Antibody Fv variants against a DZANK-type domain-containing protein

The starting design was an antibody Fv with no reliable predicted placement on its target, a DZANK-type domain-containing protein from Chloroflexota. All structures and mutation effects here were computed, not measured.

Target, possibly a single domain: MQTCSRCNAQAQDYESECPRCHASLAEFSATAVALRRLQTNARVANVRVVAEANACPACQQVAGTYAKDQAPHLPVPGCSCPNGCCCFYEPMLTEIYP

Starting design: VH: QVQLVQSGAEVKKPGASVKVSCKASGYGFTFSAVHWVRQAPGQGLEWMGRIYFFSGNIKYAPRLQDRVTMTRDTSTSTVYMELSSLRSEDTAVYYCARGLLRDGPGMGVWGQGTTVTVSS VL: DVVMTQSPLSLPVTLGQPASISCKSSQSSVDYDEKNGFNWFQQRPGQSPRRLIYKVSNRDSGVPDRFSGSGSGTDFTLKISRVEAEDVGVYYCMQRIRWLYTFGQGTRLEIK

Co-folded model of the target and the binder:
């Protein structure tokens, strides 16, 4: 499932636009906005994709730590999870702090 | 420094709900994971769930997922935990705990605890 | 489900002597990149828990160097080289596997 960050409507993983407000989910899904926040913050070094223990094979393959500009987009393409992709992003901050 | 201040003690009847707040101070909490952990009298620690401030992403302990709700208010740096359909076994001290993601999301700063008593 | 089993559950120790607490997980956290999964906590009587050790072996700020952590896979150990009176309390291990956090049942450390 995807959540539209503009109107909070729910969408299936395969939908490219919000069913309520028609915003691009590639840009305005909650996970897309979260990733962009991580990529644009200087204190974030890496992004970790976390999968559930029983995640589908596609999600298990994507799980791991990435340079912030190389993190895969969510939902994971080809995810076969019954309720859609359940992976999430987790920031890894730099050792330098303010 | 960083502090977590929780709402005051509560006495509830079975079947009611309780909502506990946890207010964080300081600028760096946008990337914080906030956990809720409870401890029944004479018992160990039980993880209830976790919310990330920056994304609103939530995970609940499976045993509690039907009864627990976590929310956040980014404008006040506050996290809320609501437990519904209370039973006497929900009598516990409820802690919020915060992790800085550089050292892992694991609970480096703890609130003072909120005692919730469920009695008829 | 992840189960964390601590031993011993009760640990009476003479002042100045070493103490060792074991924690065994029912599942391994040895995924590539799962370095941050294992922690130790101390709870003194009447207080909130306090993190002692994160990432298996790193002492938190202000934790005396007499505390050390080690382990890998499913087996982890907390050691206190010389027990002091202020070390009285309950010690919990905790492991994160993916998004799930699980505490051990606790080890009560007492002075004989």
């Amino acid at each position: 499932m995807q959540t539209c960050s503009r109107c909070n409507a729910q969408a299936q993983d395969y939908e490219s636009e919000c069913p309520r407000c028609h915003a691009s989910l590639a840009e305005f899904s909650a996970t897309a906005v979260a990733l962009r926040r991580l990529q644009t913050n200087a204190r974030v070094a890496n992004v970790r994709v976390v999968a559930e223990a029983n995640a589908c094979p596609a999600c298990q393959q994507v799980a791991g730590t990435y340079a912030k500009d190389q993190a895969p987009h969510l939902p994971v393409p080809g995810c076969s999870c019954p309720n859609g992709c359940c992976c999430f992003y987790e920031p890894m901050l730099t050792e330098i702090y303010p | 420094q960083v502090q977590l201040v929780q709402s005051g003690a509560e006495v509830k009847k079975p079947g009611a709900s309780v909502k506990v707040s946890c207010k964080a101070s300081g600028y760096g909490f946008t990337f914080s994971a906030v956990h809720w952990v409870r401890q029944a009298p004479g018992q160990g620690l039980e993880w209830m769930g976790r919310i990330y401030f920056f994304s609103g992403n939530i995970k609940y302990a499976p045993r509690l997922q039907d009864r627990v709700t976590m929310t956040r208010d980014t404008s006040t740096s506050t996290v809320y935990m609501e437990l519904s359909s209370l039973r006497s076994e929900d009598t516990a001290v409820y802690y919020c705990a915060r992790g800085l993601l550089r050292d892992g999301p694991g609970m480096g700063v703890w609130g003072q605890g909120t005692t919730v008593t469920v009695s008829s | 489900d992840v189960v964390m089993t601590q031993s011993p559950l009760s640990l009476p120790v003479t002042l100045g002597q070493p103490a060792s607490i074991s924690c065994k997980s029912s599942q391994s956290s040895v995924d590539y990149d799962e370095k941050n999964g294992f922690n130790w906590f101390q709870q003194r009587p009447g207080q909130s828990p306090r993190r002692l050790i994160y990432k298996v072996s790193n002492r938190d700020s202000g934790v005396p160097d007499r505390f050390s952590g080690s382990g890998s896979g499913t087996d982890f150990t907390l050691k206190i080289s010389r027990v002091e009176a202020e070390d009285v309390g309950v010690y919990y291990c905790m492991q994160r596997i993916r998004w799930l956090y699980t505490f051990g049942q606790g080890t009560r450390l007492e002075i004989k």

HC and LC mark the binder's heavy and light chains, each numbered sequentially rather than by an antibody scheme.

I'd call LC G37Y a predicted loser for binding. Neither glycine nor tyrosine at this CDR-L1 position gave a dependable pose, so contacts could not explain the drop. The start remained the current lead.

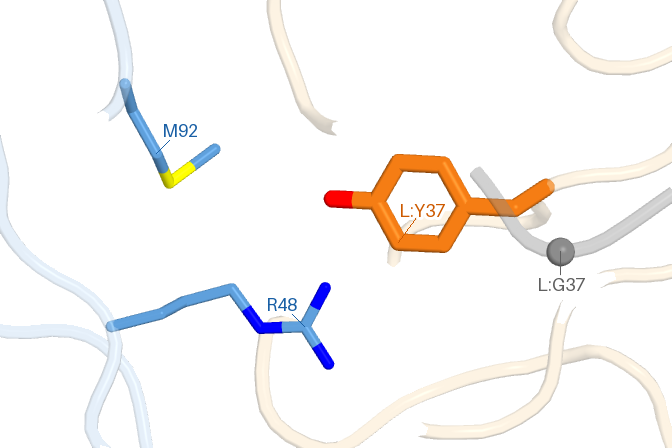
LC G37Y is shown with the old residue in gray, the new one in orange, and target Arg48 and Met92 in blue. In every panel, a dashed line is a polar contact in that particular model; the discussion ignores those that don't recur across predictions.

With HC F31L, the binder was predicted to hold the target more tightly, and it became the current lead. The Fv now settled into a defined position, with this CDR-H1 leucine against target Val44 and Leu93. An aliphatic side chain probably fitted that hydrophobic patch better than a rigid ring.

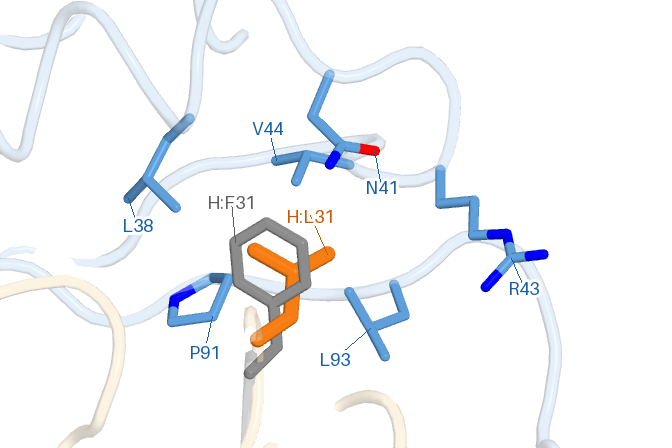
HC F31L is shown with target Leu38, Asn41, Val44, Pro91 and Leu93.

The expected effect of HC N57I on affinity was strongly detrimental. The CDR-H2 asparagine had rested against Phe88 on a target strand, and with isoleucine the placement became uncertain. Having an aromatic neighbor apparently did not make this a site for a greasy side chain.

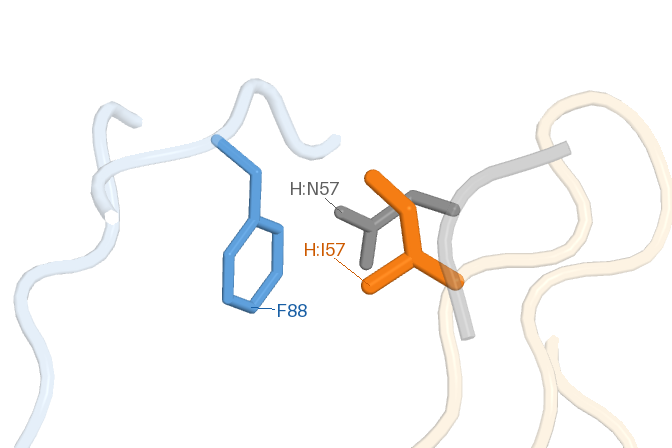
HC N57I is shown with target Phe88.

I'd call HC L31V neutral for predicted binding. Where leucine had packed against target Val44 and Leu93, the shorter valine only grazed Leu38, Asn41, Pro91 and Leu93, and LC Arg98 came away from target Glu52. Staying aliphatic seemed to be enough, but the current lead kept leucine.

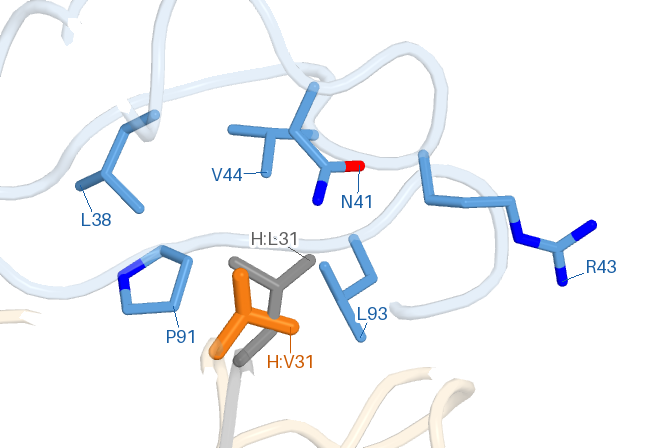
HC L31V is shown with target Leu38, Asn41, Val44, Pro91 and Leu93.

The trial of HC F54Y gave a far looser binder in the prediction. This CDR-H2 phenylalanine had nestled against target Pro91 and the helical Ala34 and Leu38, with a backbone hydrogen bond to Arg37. Tyrosine left no trustworthy pose, perhaps because that nonpolar spot had neither room nor a partner for its hydroxyl.

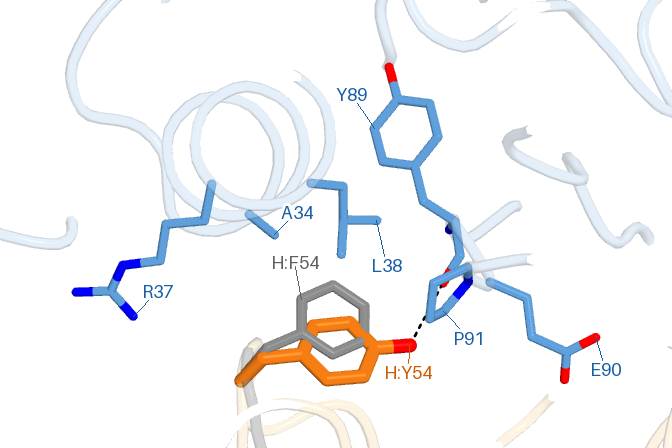
HC F54Y is shown with target Ala34, Arg37, Leu38 and Pro91.

The modelled effect of HC L31Y on affinity was detrimental. Leucine's fit against target Val44 and Leu93 gave way to an unresolved placement. As with the starting phenylalanine, a ring appeared to be a poor shape here.

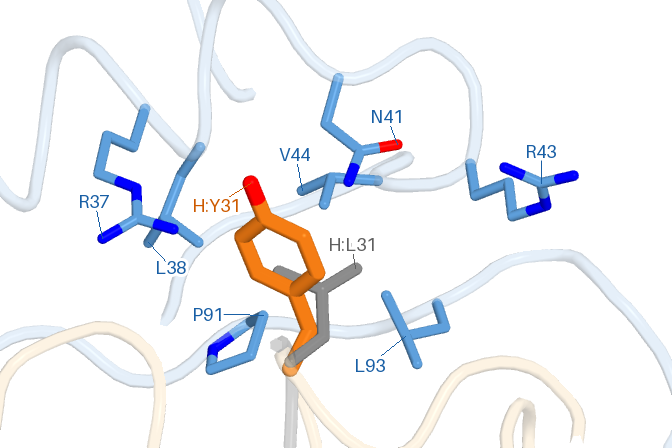
HC L31Y is shown with target Leu38, Asn41, Val44, Pro91 and Leu93.

I'd expect LC E34D to be neutral for binding, and it was not kept. Neither acid at this CDR-L1 position engaged the target consistently, which may be why shortening it mattered little. LC Arg98 again lost its packing on target Glu52 at no evident cost.

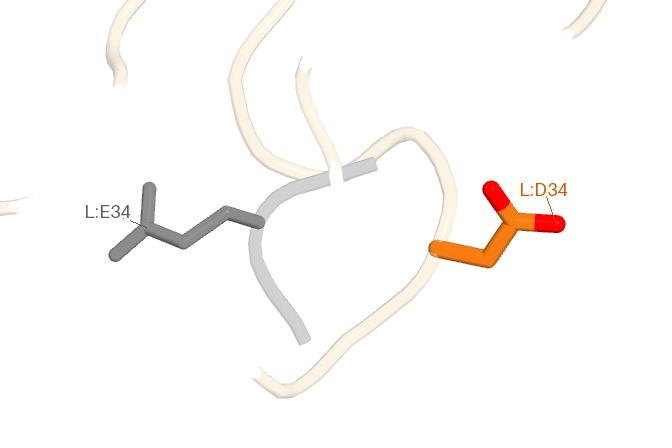
LC E34D is shown with the old binder laid onto the new pose and no target residue near enough to draw.

With HC N57F, the computed binding was far looser than the current lead's. Asparagine had touched target Phe88, and although two phenyl rings can stack, the mutant had no convincing placement. Taken with isoleucine, this suggested that hydrophobic bulk was unwelcome here.

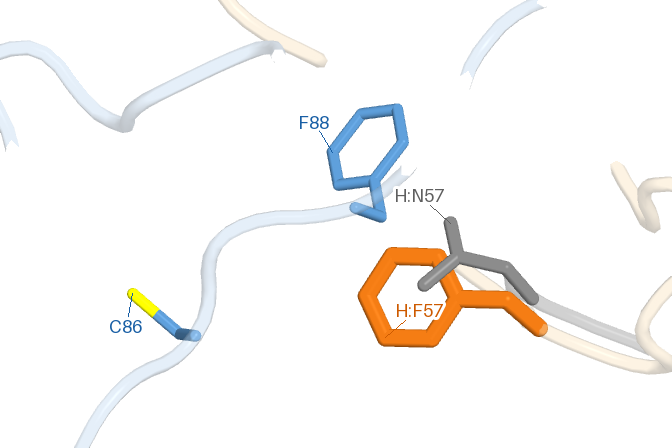
HC N57F is shown with target Cys86 and Phe88.

No effect on affinity was expected from HC V109I, and valine stayed. This CDR-H3 residue had only brushed target Pro98, and isoleucine found no lasting contact. HC Arg98 also lost its hydrogen bond to the target Pro98 backbone, and HC Leu100 left target Tyr97, suggesting that these contacts with the target's tail were dispensable.

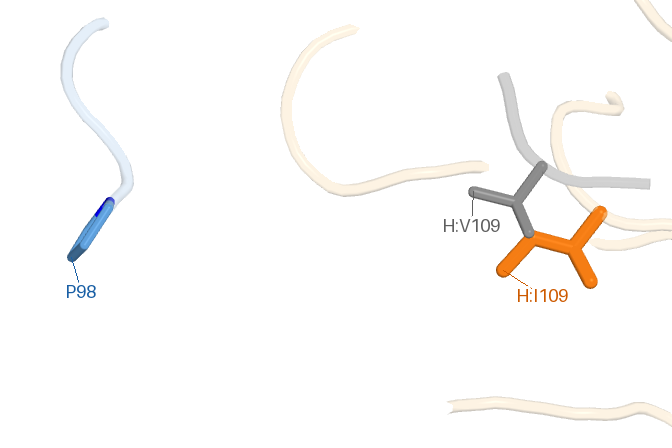
HC V109I is shown with target Pro98.

I'd call LC W99A a predicted winner for binding, and it joined HC F31L in the current lead. The CDR-L3 tryptophan had lain against target Glu52 and Phe88, whereas alanine touched only Phe88. HC Val109 gained packing on target Pro98, while HC Lys59 left target Phe88 and LC Arg98 left target Glu52. The contacts alone did not explain the gain, though the large indole may have crowded the interface.

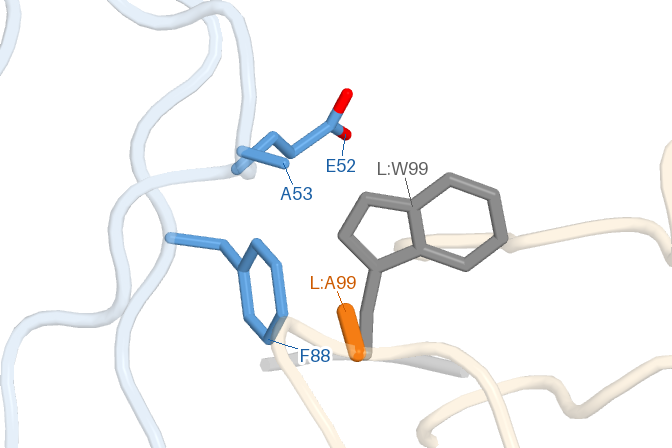
LC W99A is shown with target Glu52, Ala53 and Phe88.

The trial of LC A99G produced a binder predicted to be much looser. Alanine's contact with target Phe88 disappeared, as did that of HC Val109 with target Pro98. The methyl group probably supplied useful packing, and glycine may also have made the loop too flexible.

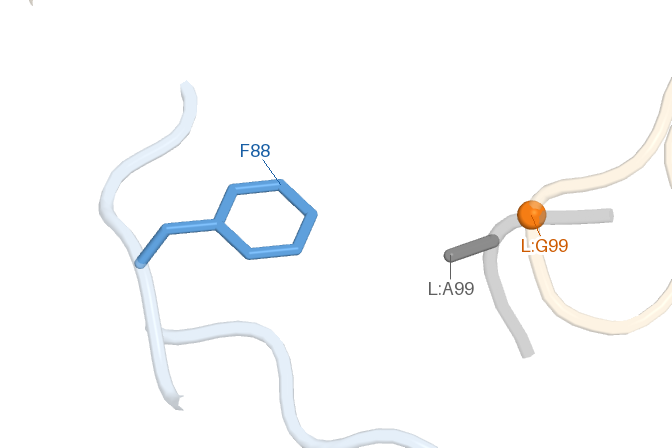
LC A99G is shown with target Phe88.

For LC R98G, the expected change in affinity was negligible, so arginine stayed. It had leaned on target Ala53 from CDR-L3, while glycine just skimmed Val50, Ala51 and Ala53. LC Tyr32 picked up target Gly64 and HC Val109 lost target Pro98, possibly an even trade.

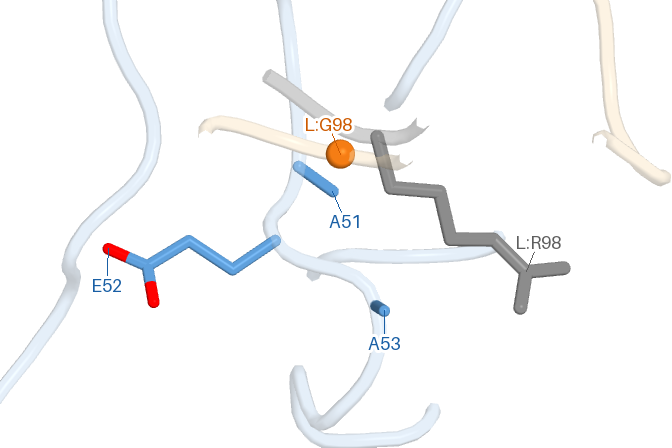
LC R98G is shown with target Ala51, Glu52 and Ala53.

I'd call HC G104T a winner for modelled binding, and it was carried into the current lead. The CDR-H3 glycine had made no stable contact, but threonine reached target Pro91, and LC Arg98 regained target Glu52. Meanwhile HC Arg98 and HC Val109 let go of target Pro98, and HC Leu100 of target Tyr97. Packing against the strand's proline ring was plausibly worth more than those tail contacts.

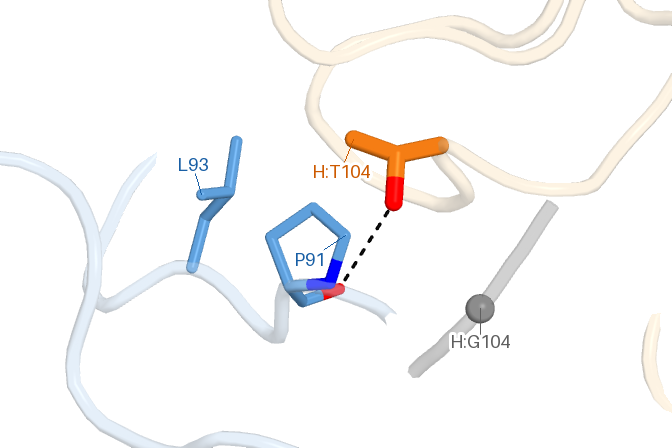
HC G104T is shown with target Pro91 and Leu93, with the old binder laid onto the new pose.

With HC L31H, predicted binding became far looser. Histidine gave up leucine's packing on target Val44, instead touching Leu93 and hydrogen bonding to Asn41, while LC Glu34 met target Arg48. The new contacts apparently could not compensate for putting a polar ring in a site that preferred aliphatic side chains.

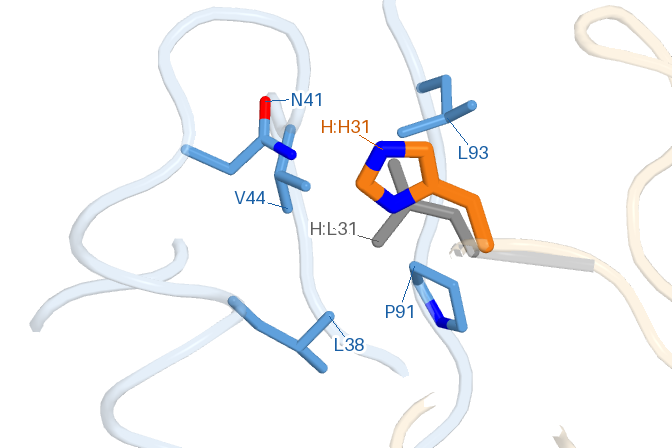
HC L31H is shown with target Asn41, Val44 and Leu93.

The computed effect of HC N57D on affinity was detrimental. Aspartate sat against target Phe88 as asparagine had, but HC Thr104 slipped off target Pro91. Since the shape hardly changed, the likely cost was a negative charge beside the aromatic ring.

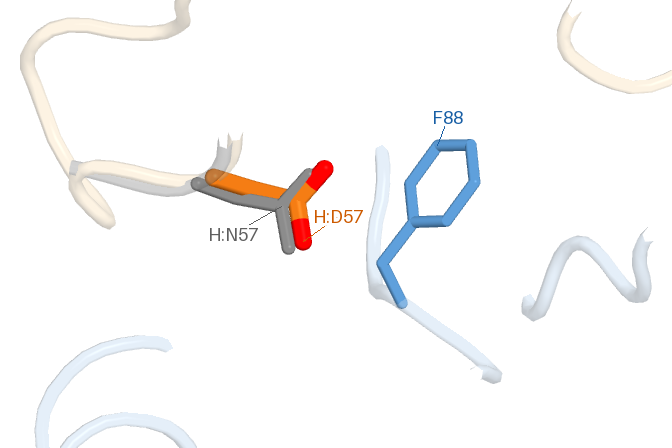
HC N57D is shown with target Phe88.

I'd call HC R50V a heavy loser for predicted binding. The long CDR-H2 arginine had reached target Phe88, and valine made no persistent contact. CDR-H3 contacts shifted too: HC Leu101 left target Leu93 and HC Thr104 left target Pro91, while HC Leu100 met target Ile96 and Tyr97 and HC Arg98 hydrogen bonded to the target Pro98 backbone. The tail seemed a poor substitute for the strand.

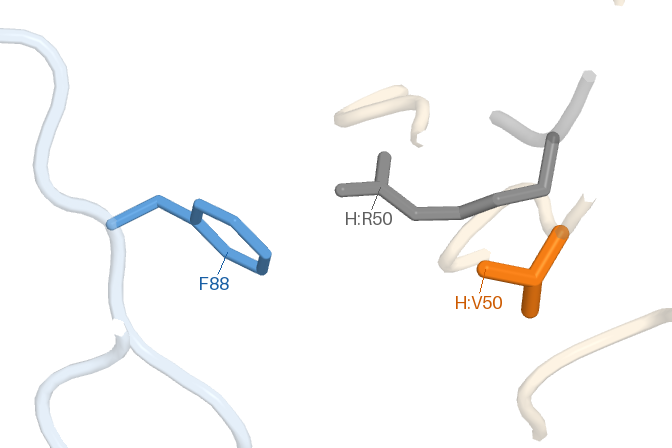
HC R50V is shown with target Phe88.

The trial of HC Y52M gave much looser modelled binding. This CDR-H2 tyrosine had packed against target Phe88 and Glu90 and hydrogen bonded to the latter. With methionine the Fv could not be placed reliably, presumably for want of the ring, the hydroxyl or both.

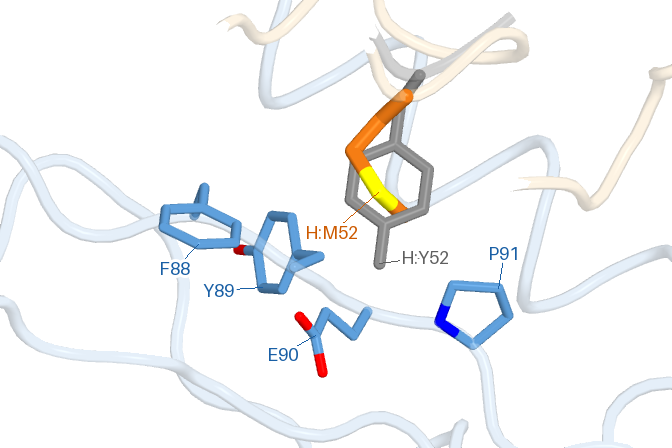
HC Y52M is shown with target Phe88, Tyr89, Glu90 and Pro91.

The predicted effect of HC F54G on affinity was severely detrimental. Glycine removed the ring that had covered target Ala34, Leu38 and Pro91, and no clear pose remained. Alongside the tyrosine result, this pointed to a site needing nonpolar bulk of a particular size.

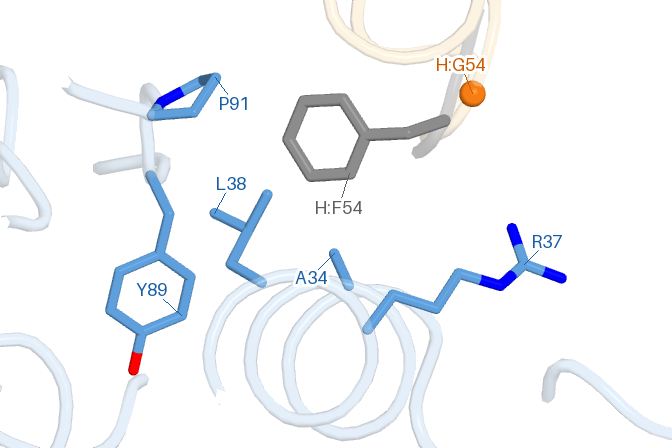
HC F54G is shown with target Ala34, Arg37, Leu38 and Pro91.

The best design overall was HC F31L + HC G104T + LC W99A. It was predicted to bind far better than the start, with moderate confidence in the modelled interface.

Final design: VH: QVQLVQSGAEVKKPGASVKVSCKASGYGFTLSAVHWVRQAPGQGLEWMGRIYFFSGNIKYAPRLQDRVTMTRDTSTSTVYMELSSLRSEDTAVYYCARGLLRDTPGMGVWGQGTTVTVSS VL: DVVMTQSPLSLPVTLGQPASISCKSSQSSVDYDEKNGFNWFQQRPGQSPRRLIYKVSNRDSGVPDRFSGSGSGTDFTLKISRVEAEDVGVYYCMQRIRALYTFGQGTRLEIK

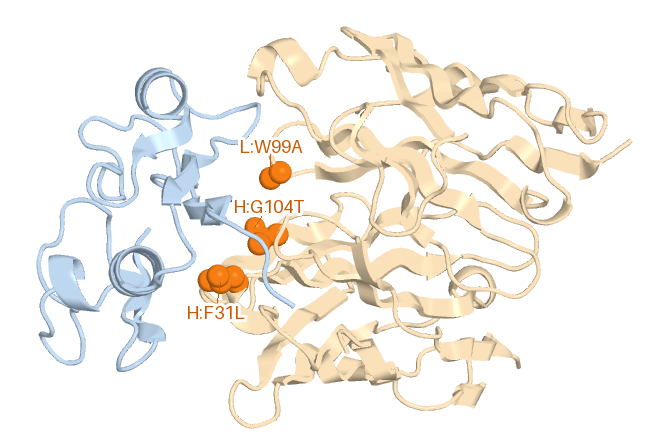
The whole final complex is shown with the target in pale blue, the binder in pale orange and the side chains that differ from the start as orange spheres.

The predictions favored a binder centered on the target strand from Phe88 to Leu93 and the nearby helix, with CDR-H2 carrying much of the interface. That meant the long HC Arg50 and the small, neutral HC Asn57 on target Phe88, HC Tyr52 hydrogen bonding to target Glu90, and the plain ring of HC Phe54 against target Ala34, Leu38 and Pro91. Around that core they favored modest side chains: leucine or valine at HC 31 by the target's Val44 and Leu93 patch, threonine at HC 104 on target Pro91, and alanine at LC 99 on target Phe88.

Salt bridges joined HC Lys59 to target Glu52, LC Asp33 to target Arg48 and LC Arg96 to target Glu90, although no trial isolated their value. Also untested were the like charges of framework HC Arg72 near target Arg37 and LC Arg96 near target Arg48.

LC 34, LC 98 and HC 109 tolerated the mutations tried. The predictions argued against rings at HC 31, hydrophobic bulk or negative charge at HC 57, tyrosine or glycine at HC 54, tryptophan and especially glycine at LC 99, and giving up HC Arg50, HC Tyr52 or their hold on the target's strand.